A phenylalanine on a β-strand, with a valine, a tyrosine and a second phenylalanine nearby, marked the binding site on the target, a KTSC domain-containing protein from Chitinophaga. A 93-residue minibinder lay against this surface, mainly through its second helix. All structures and changes in binding described here were predicted by computation, and none was measured in an experiment.

Target sequence: MPSSVIRTYHYDALHAVLRIVFVSGAVYDYEAVPESLYEEMKKTKSKGIFFNQYIKDRFKFSRRHDPHDHA

Starting binder sequence: SIERLFLRLFKEAEDEDDLQDIFMYMDMEIPARPDWGRKVMKAMEKEGVVEKMSEIKEKARKGEISYEEAKRQIAKILKKFFLKYLEEKLAAQ

Co-folded model of the target and the binder:
């Protein structure tokens, strides 16, 4: 729940893709994320801390949306 | 602008967990925005921030301070640096 920078997240179980949407509008798709890891993320209170520890540097990703200069 | 976004985030941060989230996201955007990222890193070096962080990390490695205390000290230095840096960049626009 609490994260000052993660707006929302979505998981595609069919393709094992975890999509992270930041408050900027930036979208990052993380590949090959096990569903069990996504389920752990849902349970934790500190989503940003979990993401930093277990996702950010451990899975290949694509940055899908370049935030515009409009904050 | 990316500067306006981060300034807002730092000003709205309520605790260290908020700051760590901001630092984590900034660390992702620095390589994604290479011209901006290079300017940020150069400014940090010029202001002695990189050297101060290295000193604190070494103290923690030697056991002179805890990992948690090093994290708190680094967060304080980075918040102070970025508040100043971002306000200056926006004022020059």

Each mutant was made from, and compared with, the working design, meaning the best binder up to that point. All mutations were in the binder.

Met24→Tyr replaced a helix 2 residue that rested against the target's Phe51, Asn52 and Lys56. The mutant was predicted to bind far more weakly and could not be placed reliably on the target. A rigid ring may have fitted poorly where a flexible methionine had lain.

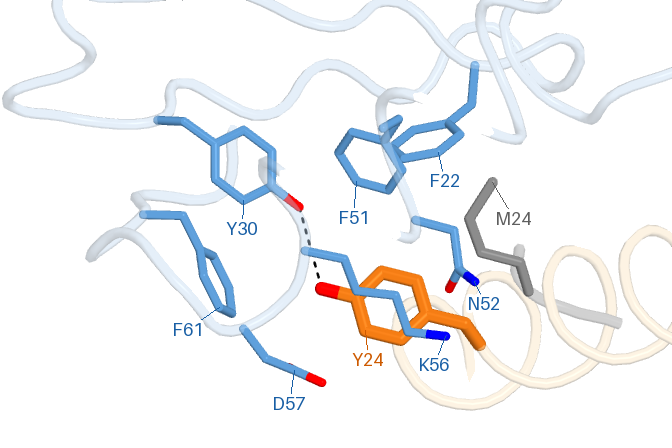
Met24→Tyr near target Phe51, Asn52 and Lys56, with the old side chain in gray, the new one in orange and target residues in blue. Only one of the repeated predictions is pictured each time, with dashes for its possible hydrogen bonds; a bond that most other predictions lack is treated as absent in the text.

Leu9→Met, Met24→Phe and Met28→Asp were combined. Leu9, in helix 1, touched target Val23, while Met28 lay one turn from Met24, against target Phe22, Tyr28, Phe51 and Lys56. Much weaker binding was predicted, with no well-defined complex. Burying a carboxylate among aromatic rings was a plausible cause, although the three effects could not be separated.

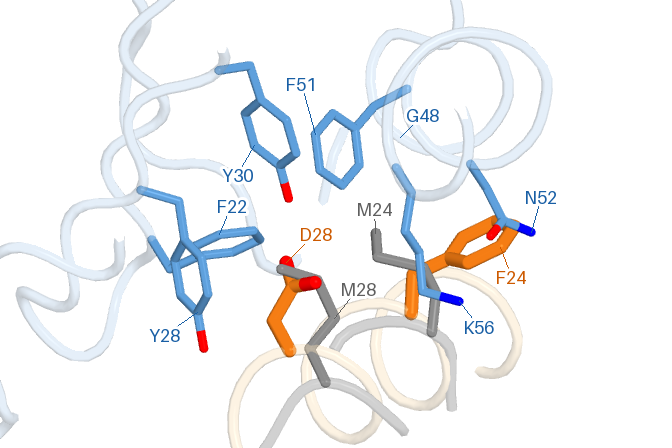
Met28→Asp and Met24→Phe, overlaid on the working design's pose, with target Phe22, Tyr28, Phe51 and Lys56.

Tyr25→Ile changed a helix 2 residue that contacted target Val5 and Phe22 and hydrogen-bonded to target Ser24. This mutant was expected to bind far more weakly, and its position on the target was uncertain. Isoleucine branches next to the backbone, which may have suited neither the helix nor this patch.

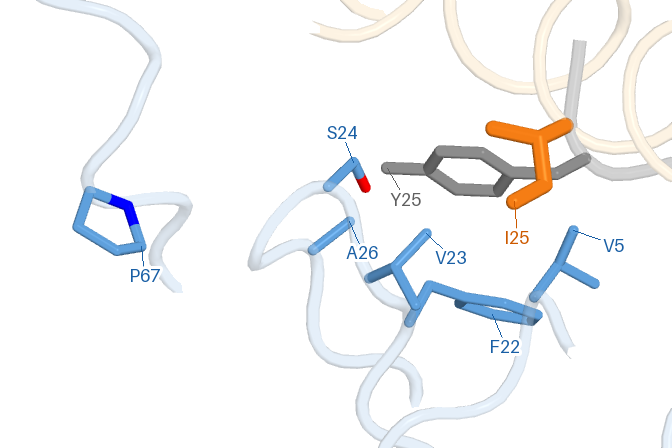
Tyr25→Ile beside target Val5, Phe22 and Ser24.

Asp17→Val, Ile22→Val and Glu29→Gln all fell in helix 2. Asp17 grazed target Ile49, Ile22 grazed target Ser4 and Val5, and Glu29 formed a hydrogen bond to target Tyr28 and a salt bridge with target Arg63. Predicted binding weakened sharply, and no dependable arrangement emerged. Neutralizing the salt bridge could have contributed, as could adding valines to a helix.

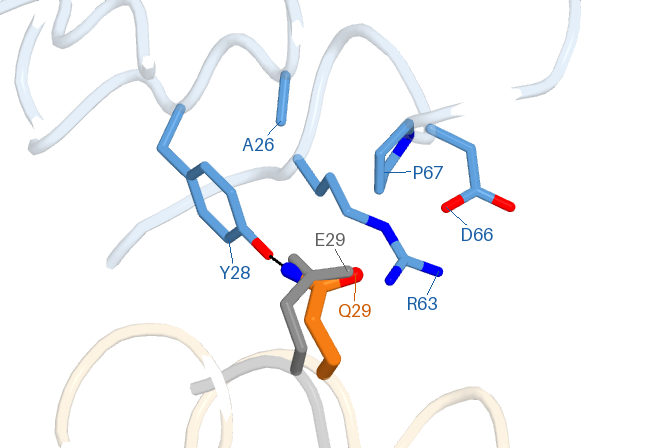
Glu29→Gln with target Tyr28 and Arg63.

Met28→Glu altered only the methionine lying among target Phe22, Tyr28, Phe51 and Lys56. The mutant was predicted to bind far more weakly, without a trustworthy model of the complex. Glutamate has roughly methionine's reach, so the likely problem was its charge in a largely nonpolar pocket.

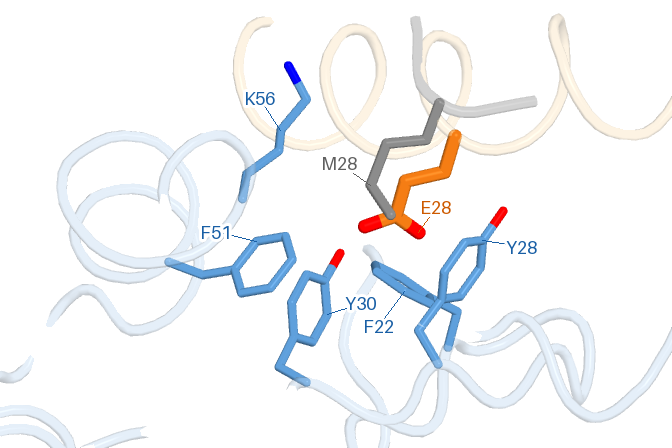
Met28→Glu, overlaid on the working design's pose, among target Phe22, Tyr28 and Phe51.

Arg33→Lys exchanged a loop residue whose positive charge sat near that of target Arg63. The prediction was for weaker binding. Lysine preserved the like-charge pairing, and binder Asp17 settled against target Ile49; these contacts did not explain the decline.

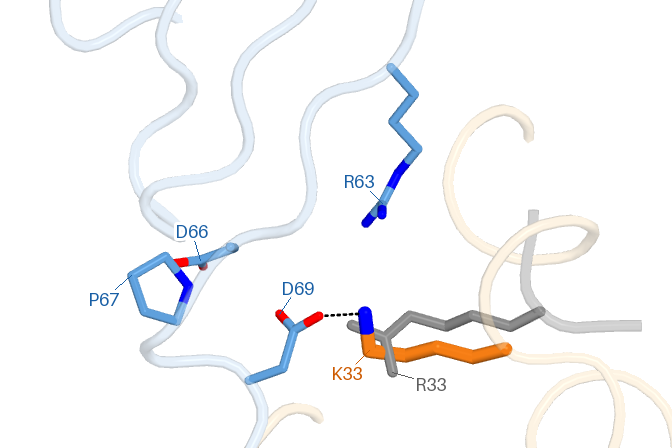
Arg33→Lys near target Arg63, Asp66 and Asp69.

Met28→Tyr put a ring in place of the methionine that met the target's aromatic cluster. Binding was computed to be much weaker, and the binder's placement was unresolved. Together with the glutamate result, this suggested that the pocket needed a side chain both nonpolar and pliable.

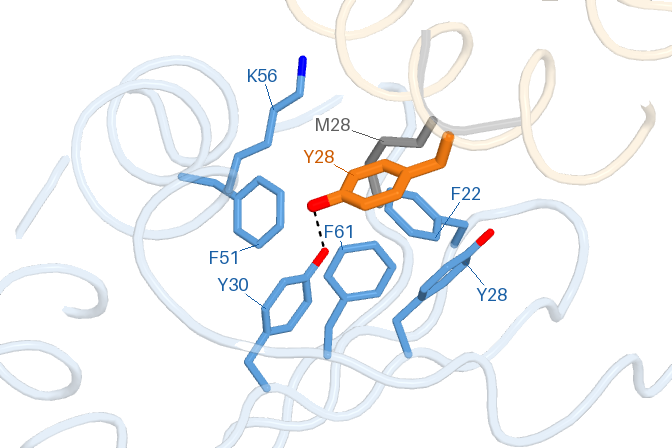
Met28→Tyr with target Phe22, Tyr28, Tyr30 and Phe51.

Met24→Gln introduced a polar side chain of similar length where methionine touched target Phe51, Asn52 and Lys56. This mutant was predicted to bind more weakly. Glutamine stayed against target Asn52 and hydrogen-bonded to target Lys56, but lost target Phe51. The new bond apparently did not repay the loss of nonpolar contact.

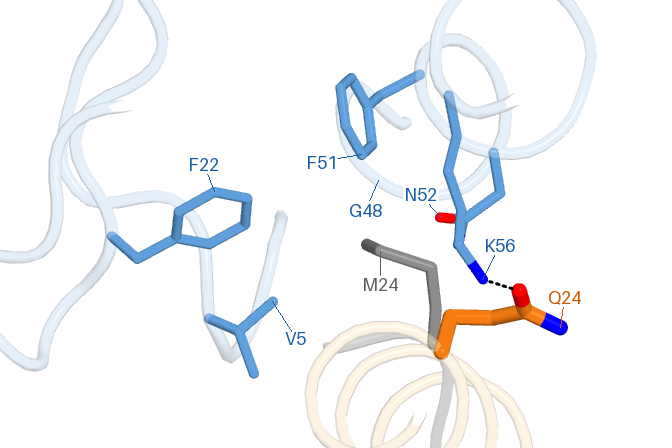
Met24→Gln beside target Phe51, Asn52 and Lys56.

Ile2→Phe and Ile22→Phe were then tried together with Met24→Gln. Ile2, in helix 1, only brushed target Asp69, and Ile22 brushed target Ser4 and Val5, whereas Met24 leaned on target Phe51. The combination was expected to bind far more weakly and gave no reliable complex. The drop exceeded that of Met24→Gln alone, implicating one or both new phenylalanines.

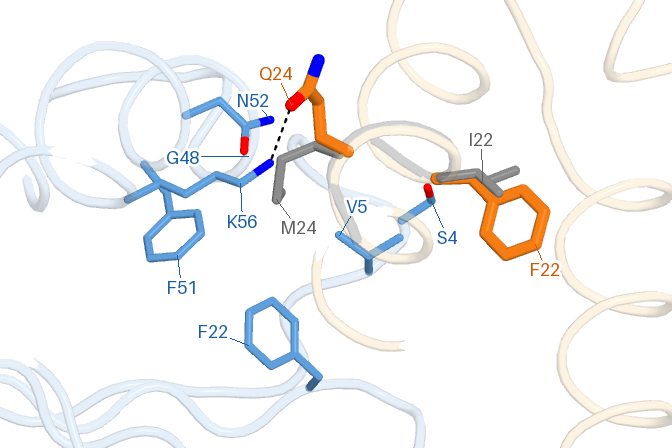
Met24→Gln and Ile22→Phe with target Ser4, Val5, Phe51 and Asn52.

Ile22→His changed just that isoleucine at the fringe of target Ser4 and Val5. Predicted binding fell steeply, leaving the binding mode undefined. Such light contacts did not account for the loss; the isoleucine may instead have supported the binder's own fold.

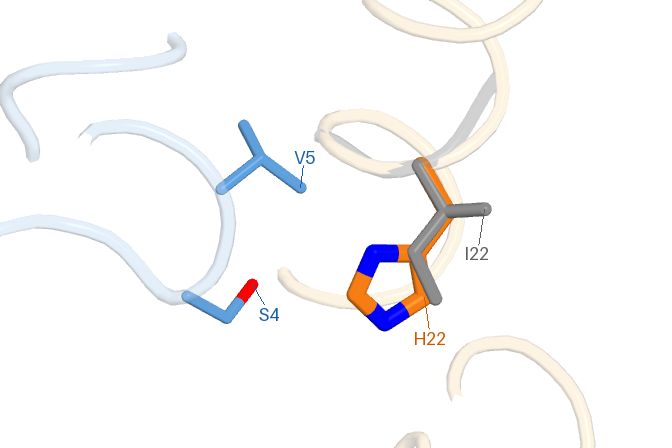
Ile22→His near target Ser4 and Val5.

Asp17→Glu, Asp21→Asn and Pro31→Arg were made together in helix 2. Asp17 skimmed target Ile49, and Pro31 had no persistent target contact. Asp21 touched target Val5 and hydrogen-bonded to the target's Ser3 and Ser4, the latter through its backbone. The mutant was predicted to bind far more tightly and became the working design. Glu17 hydrogen-bonded to target Ser46 and lay against target Ile49, Asn21 kept the Val5 contact but neither hydrogen bond, and Arg31 approached the like charge of target Lys56. Glutamate's longer reach and the removal of a helix-distorting proline were both plausible benefits, but neither was tested alone.

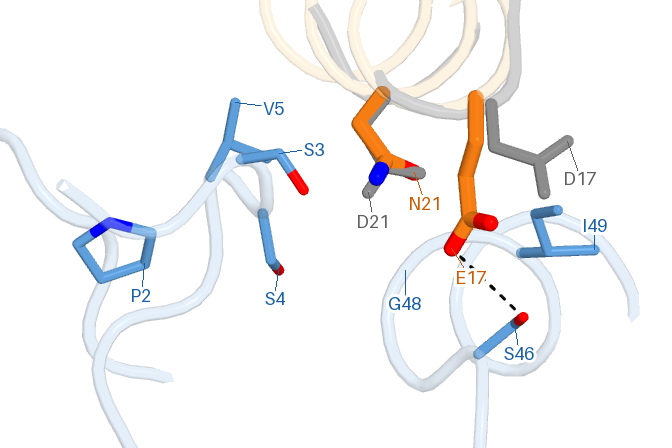
Asp21→Asn and Asp17→Glu with target Ser3, Val5, Ser46 and Ile49.

Leu5→Asn replaced a helix 1 residue resting on target Ser24. Much weaker binding was predicted. Asparagine made only glancing contact with target Ser24 and His68, and binder Ala32 parted from target Arg63. Leucine's nonpolar bulk probably helped to seat this side of the binder.

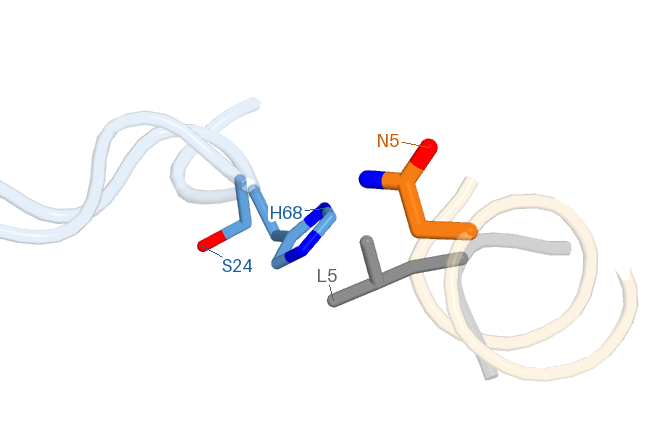
Leu5→Asn near target Ser24 and His68.

Tyr25→Leu removed the ring that contacted target Val5 and Phe22, along with its hydrogen bond to target Ser24. This mutant was predicted to bind more tightly, and the mutation was carried forward. Leucine kept both nonpolar contacts, and binder Glu29 took over hydrogen bonding to target Ser24. Binder Asp18 also gained contact with target Pro2 and a hydrogen bond to the backbone of target Ser3. The contrast with isoleucine suggested that shape or helix preference mattered as well as hydrophobicity.

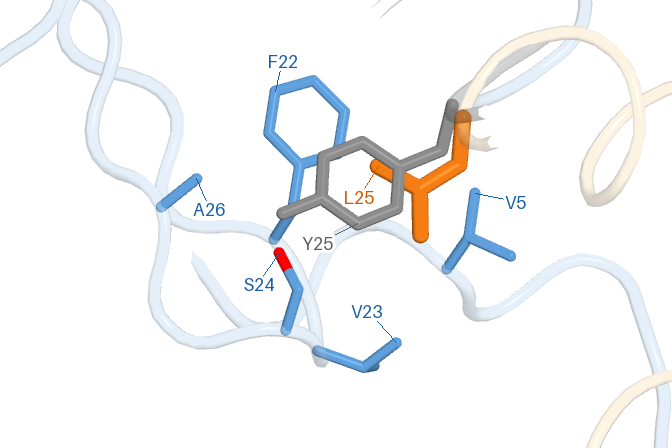
Tyr25→Leu beside target Val5, Phe22 and Ser24.

Leu5→His altered a leucine that now lay against both Val23 and Ser24 of the target. The computed binding was far weaker. Histidine retained both contacts and the backbone of binder Ser1 hydrogen-bonded to target Asp69, but binder Glu29 lost its bond to target Ser24. As with asparagine, a more polar residue here seemed to unsettle helix 2 contacts.

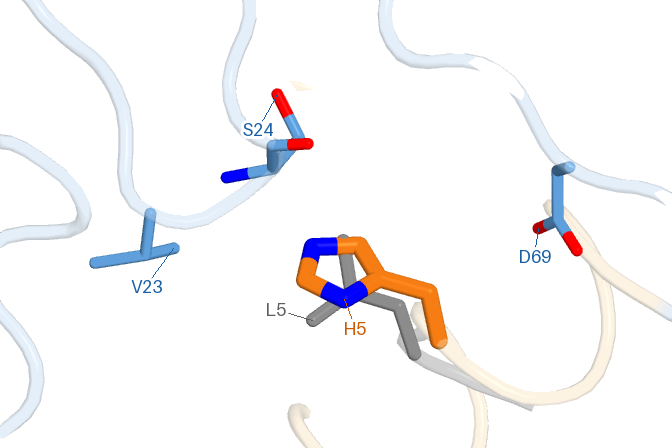
Leu5→His with target Val23, Ser24 and Asp69.

Leu5→Trp, Met24→Tyr and Leu25→Asp changed residues that covered, respectively, the target's Val23 and Ser24, its Phe51, Asn52 and Lys56, and its Val5 and Phe22. The mutant was predicted to bind far more weakly and could not be positioned with confidence. Met24→Tyr had already been unfavorable alone, and a charge at position 25 may have added to the cost.

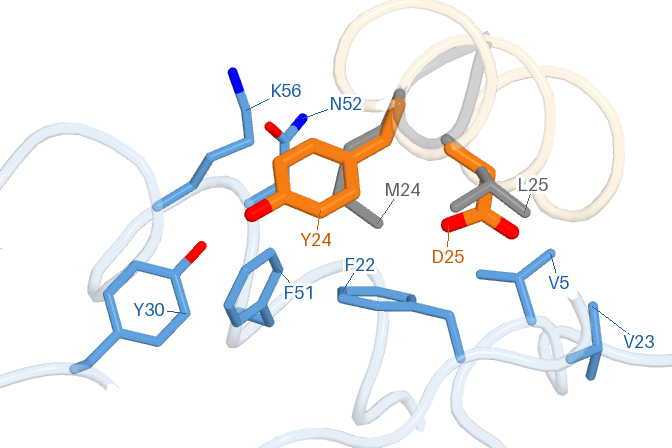
Met24→Tyr and Leu25→Asp, overlaid on the working design's pose, with target Val5, Phe22 and Phe51.

Leu25→Phe returned a ring to the position facing target Val5 and Phe22. Binding was predicted to weaken. Phenylalanine kept those contacts and reached target Ser24, but binder Glu29 lost its hydrogen bond to that serine, and binder Asp18 left target Pro2. Like the original tyrosine, the ring may have obstructed the glutamate's approach.

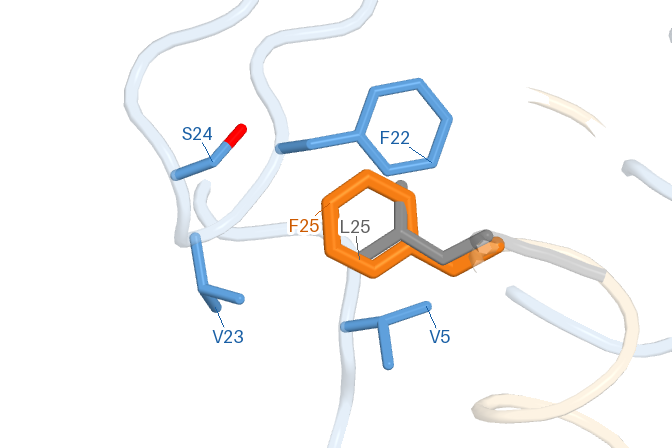
Leu25→Phe beside target Val5, Phe22 and Ser24.

Arg4→Glu reversed the charge of a helix 1 residue with no lasting target contact in the working design. Predicted binding was essentially unchanged, and the mutation was not retained. Glutamate likewise stayed clear of the target, which probably explained the indifference.

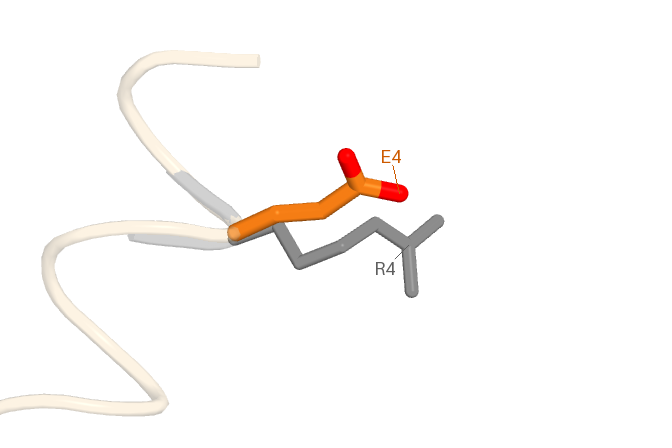
Arg4→Glu, with no target residue near enough to be drawn.

Asn21→Asp restored the starting residue where asparagine touched target Val5 and Gly48. The mutant was predicted to bind more tightly and replaced the working design. Aspartate contacted target Val5 without recovering its original hydrogen bonds, while binder Asp18 shifted from target Pro2 and Ser3 to target Ser4. These contacts offered no clear explanation. The result did imply that the earlier triple mutant owed its gain to Asp17→Glu, Pro31→Arg or both.

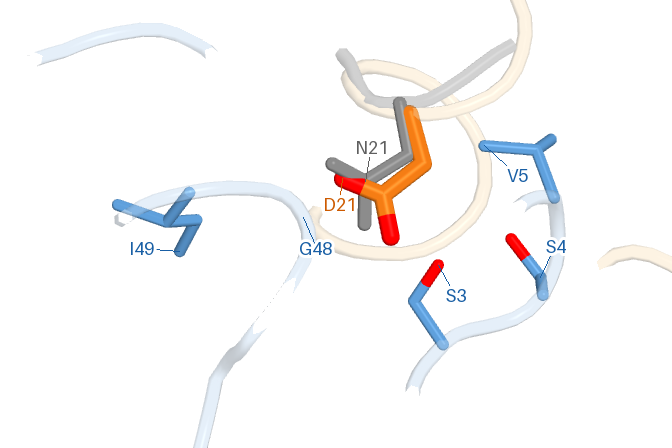
Asn21→Asp with target Ser3, Ser4, Val5 and Gly48.

Ser1→Leu, Ile22→Asn and Glu29→Ser were introduced together. The terminal Ser1 lightly touched target Ala71, Ile22 skirted target Ser4 and Val5, and Glu29 bridged target Ser24 and Arg63. Far weaker binding was predicted, with no credible bound arrangement. Serine could not supply the salt bridge, but position 22 had also proved sensitive, so the cause remained ambiguous.

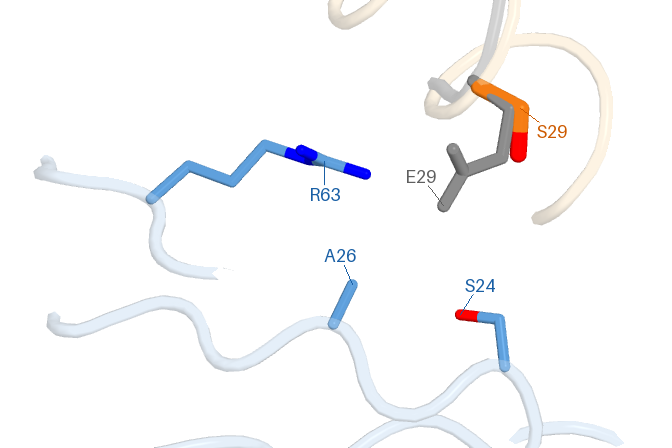
Glu29→Ser, overlaid on the working design's pose, with target Ser24, Ala26 and Arg63.

The best design overall carried Asp17→Glu, Tyr25→Leu and Pro31→Arg, with position 21 back at aspartate. It was predicted to bind far more tightly than the starting binder, through a confidently modelled interface.

Final binder sequence: SIERLFLRLFKEAEDEEDLQDIFMLMDMEIRARPDWGRKVMKAMEKEGVVEKMSEIKEKARKGEISYEEAKRQIAKILKKFFLKYLEEKLAAQ

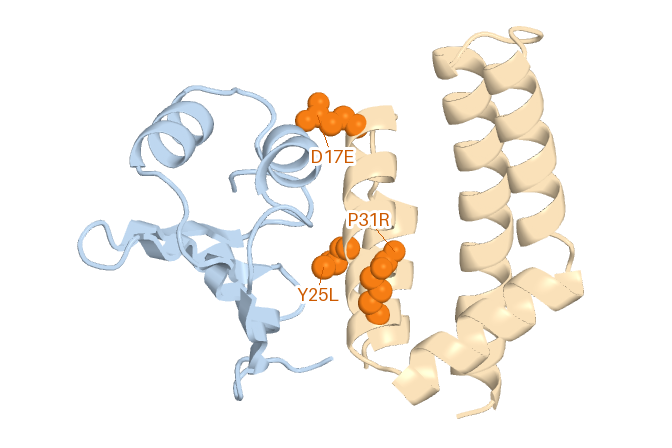
The final complex, with the target in pale blue, the binder in pale orange and the side chains that differ from the start as orange spheres.

Taken together, the predictions favored a helix presenting nonaromatic, hydrophobic side chains to the target's aromatic patch: Met24 against target Phe51, Leu25 against target Val5 and Phe22, and Met28 among target Phe22, Tyr28 and Phe51. Leu5 and Leu9 of helix 1 extended this surface over target Val23 and Ser24. Acidic binder residues lined the rim, with Glu17 reaching target Ser46 and Ile49, Asp18 and Asp21 beside target Ser4 and Val5, Asp27 paired with target Lys56, and Glu29 linking target Ser24 and Arg63. Among these acids, only Asp21 was supported by a single mutation, and the benefit of Glu17 could not be separated from that of replacing Pro31.

The predictions disfavored rings or polar groups at binder positions 24 and 28, isoleucine or a ring in place of Leu25, and polar replacements for Leu5. They also favored keeping Ile22 despite its marginal contact, and arginine over lysine at position 33, whereas position 4 tolerated either charge.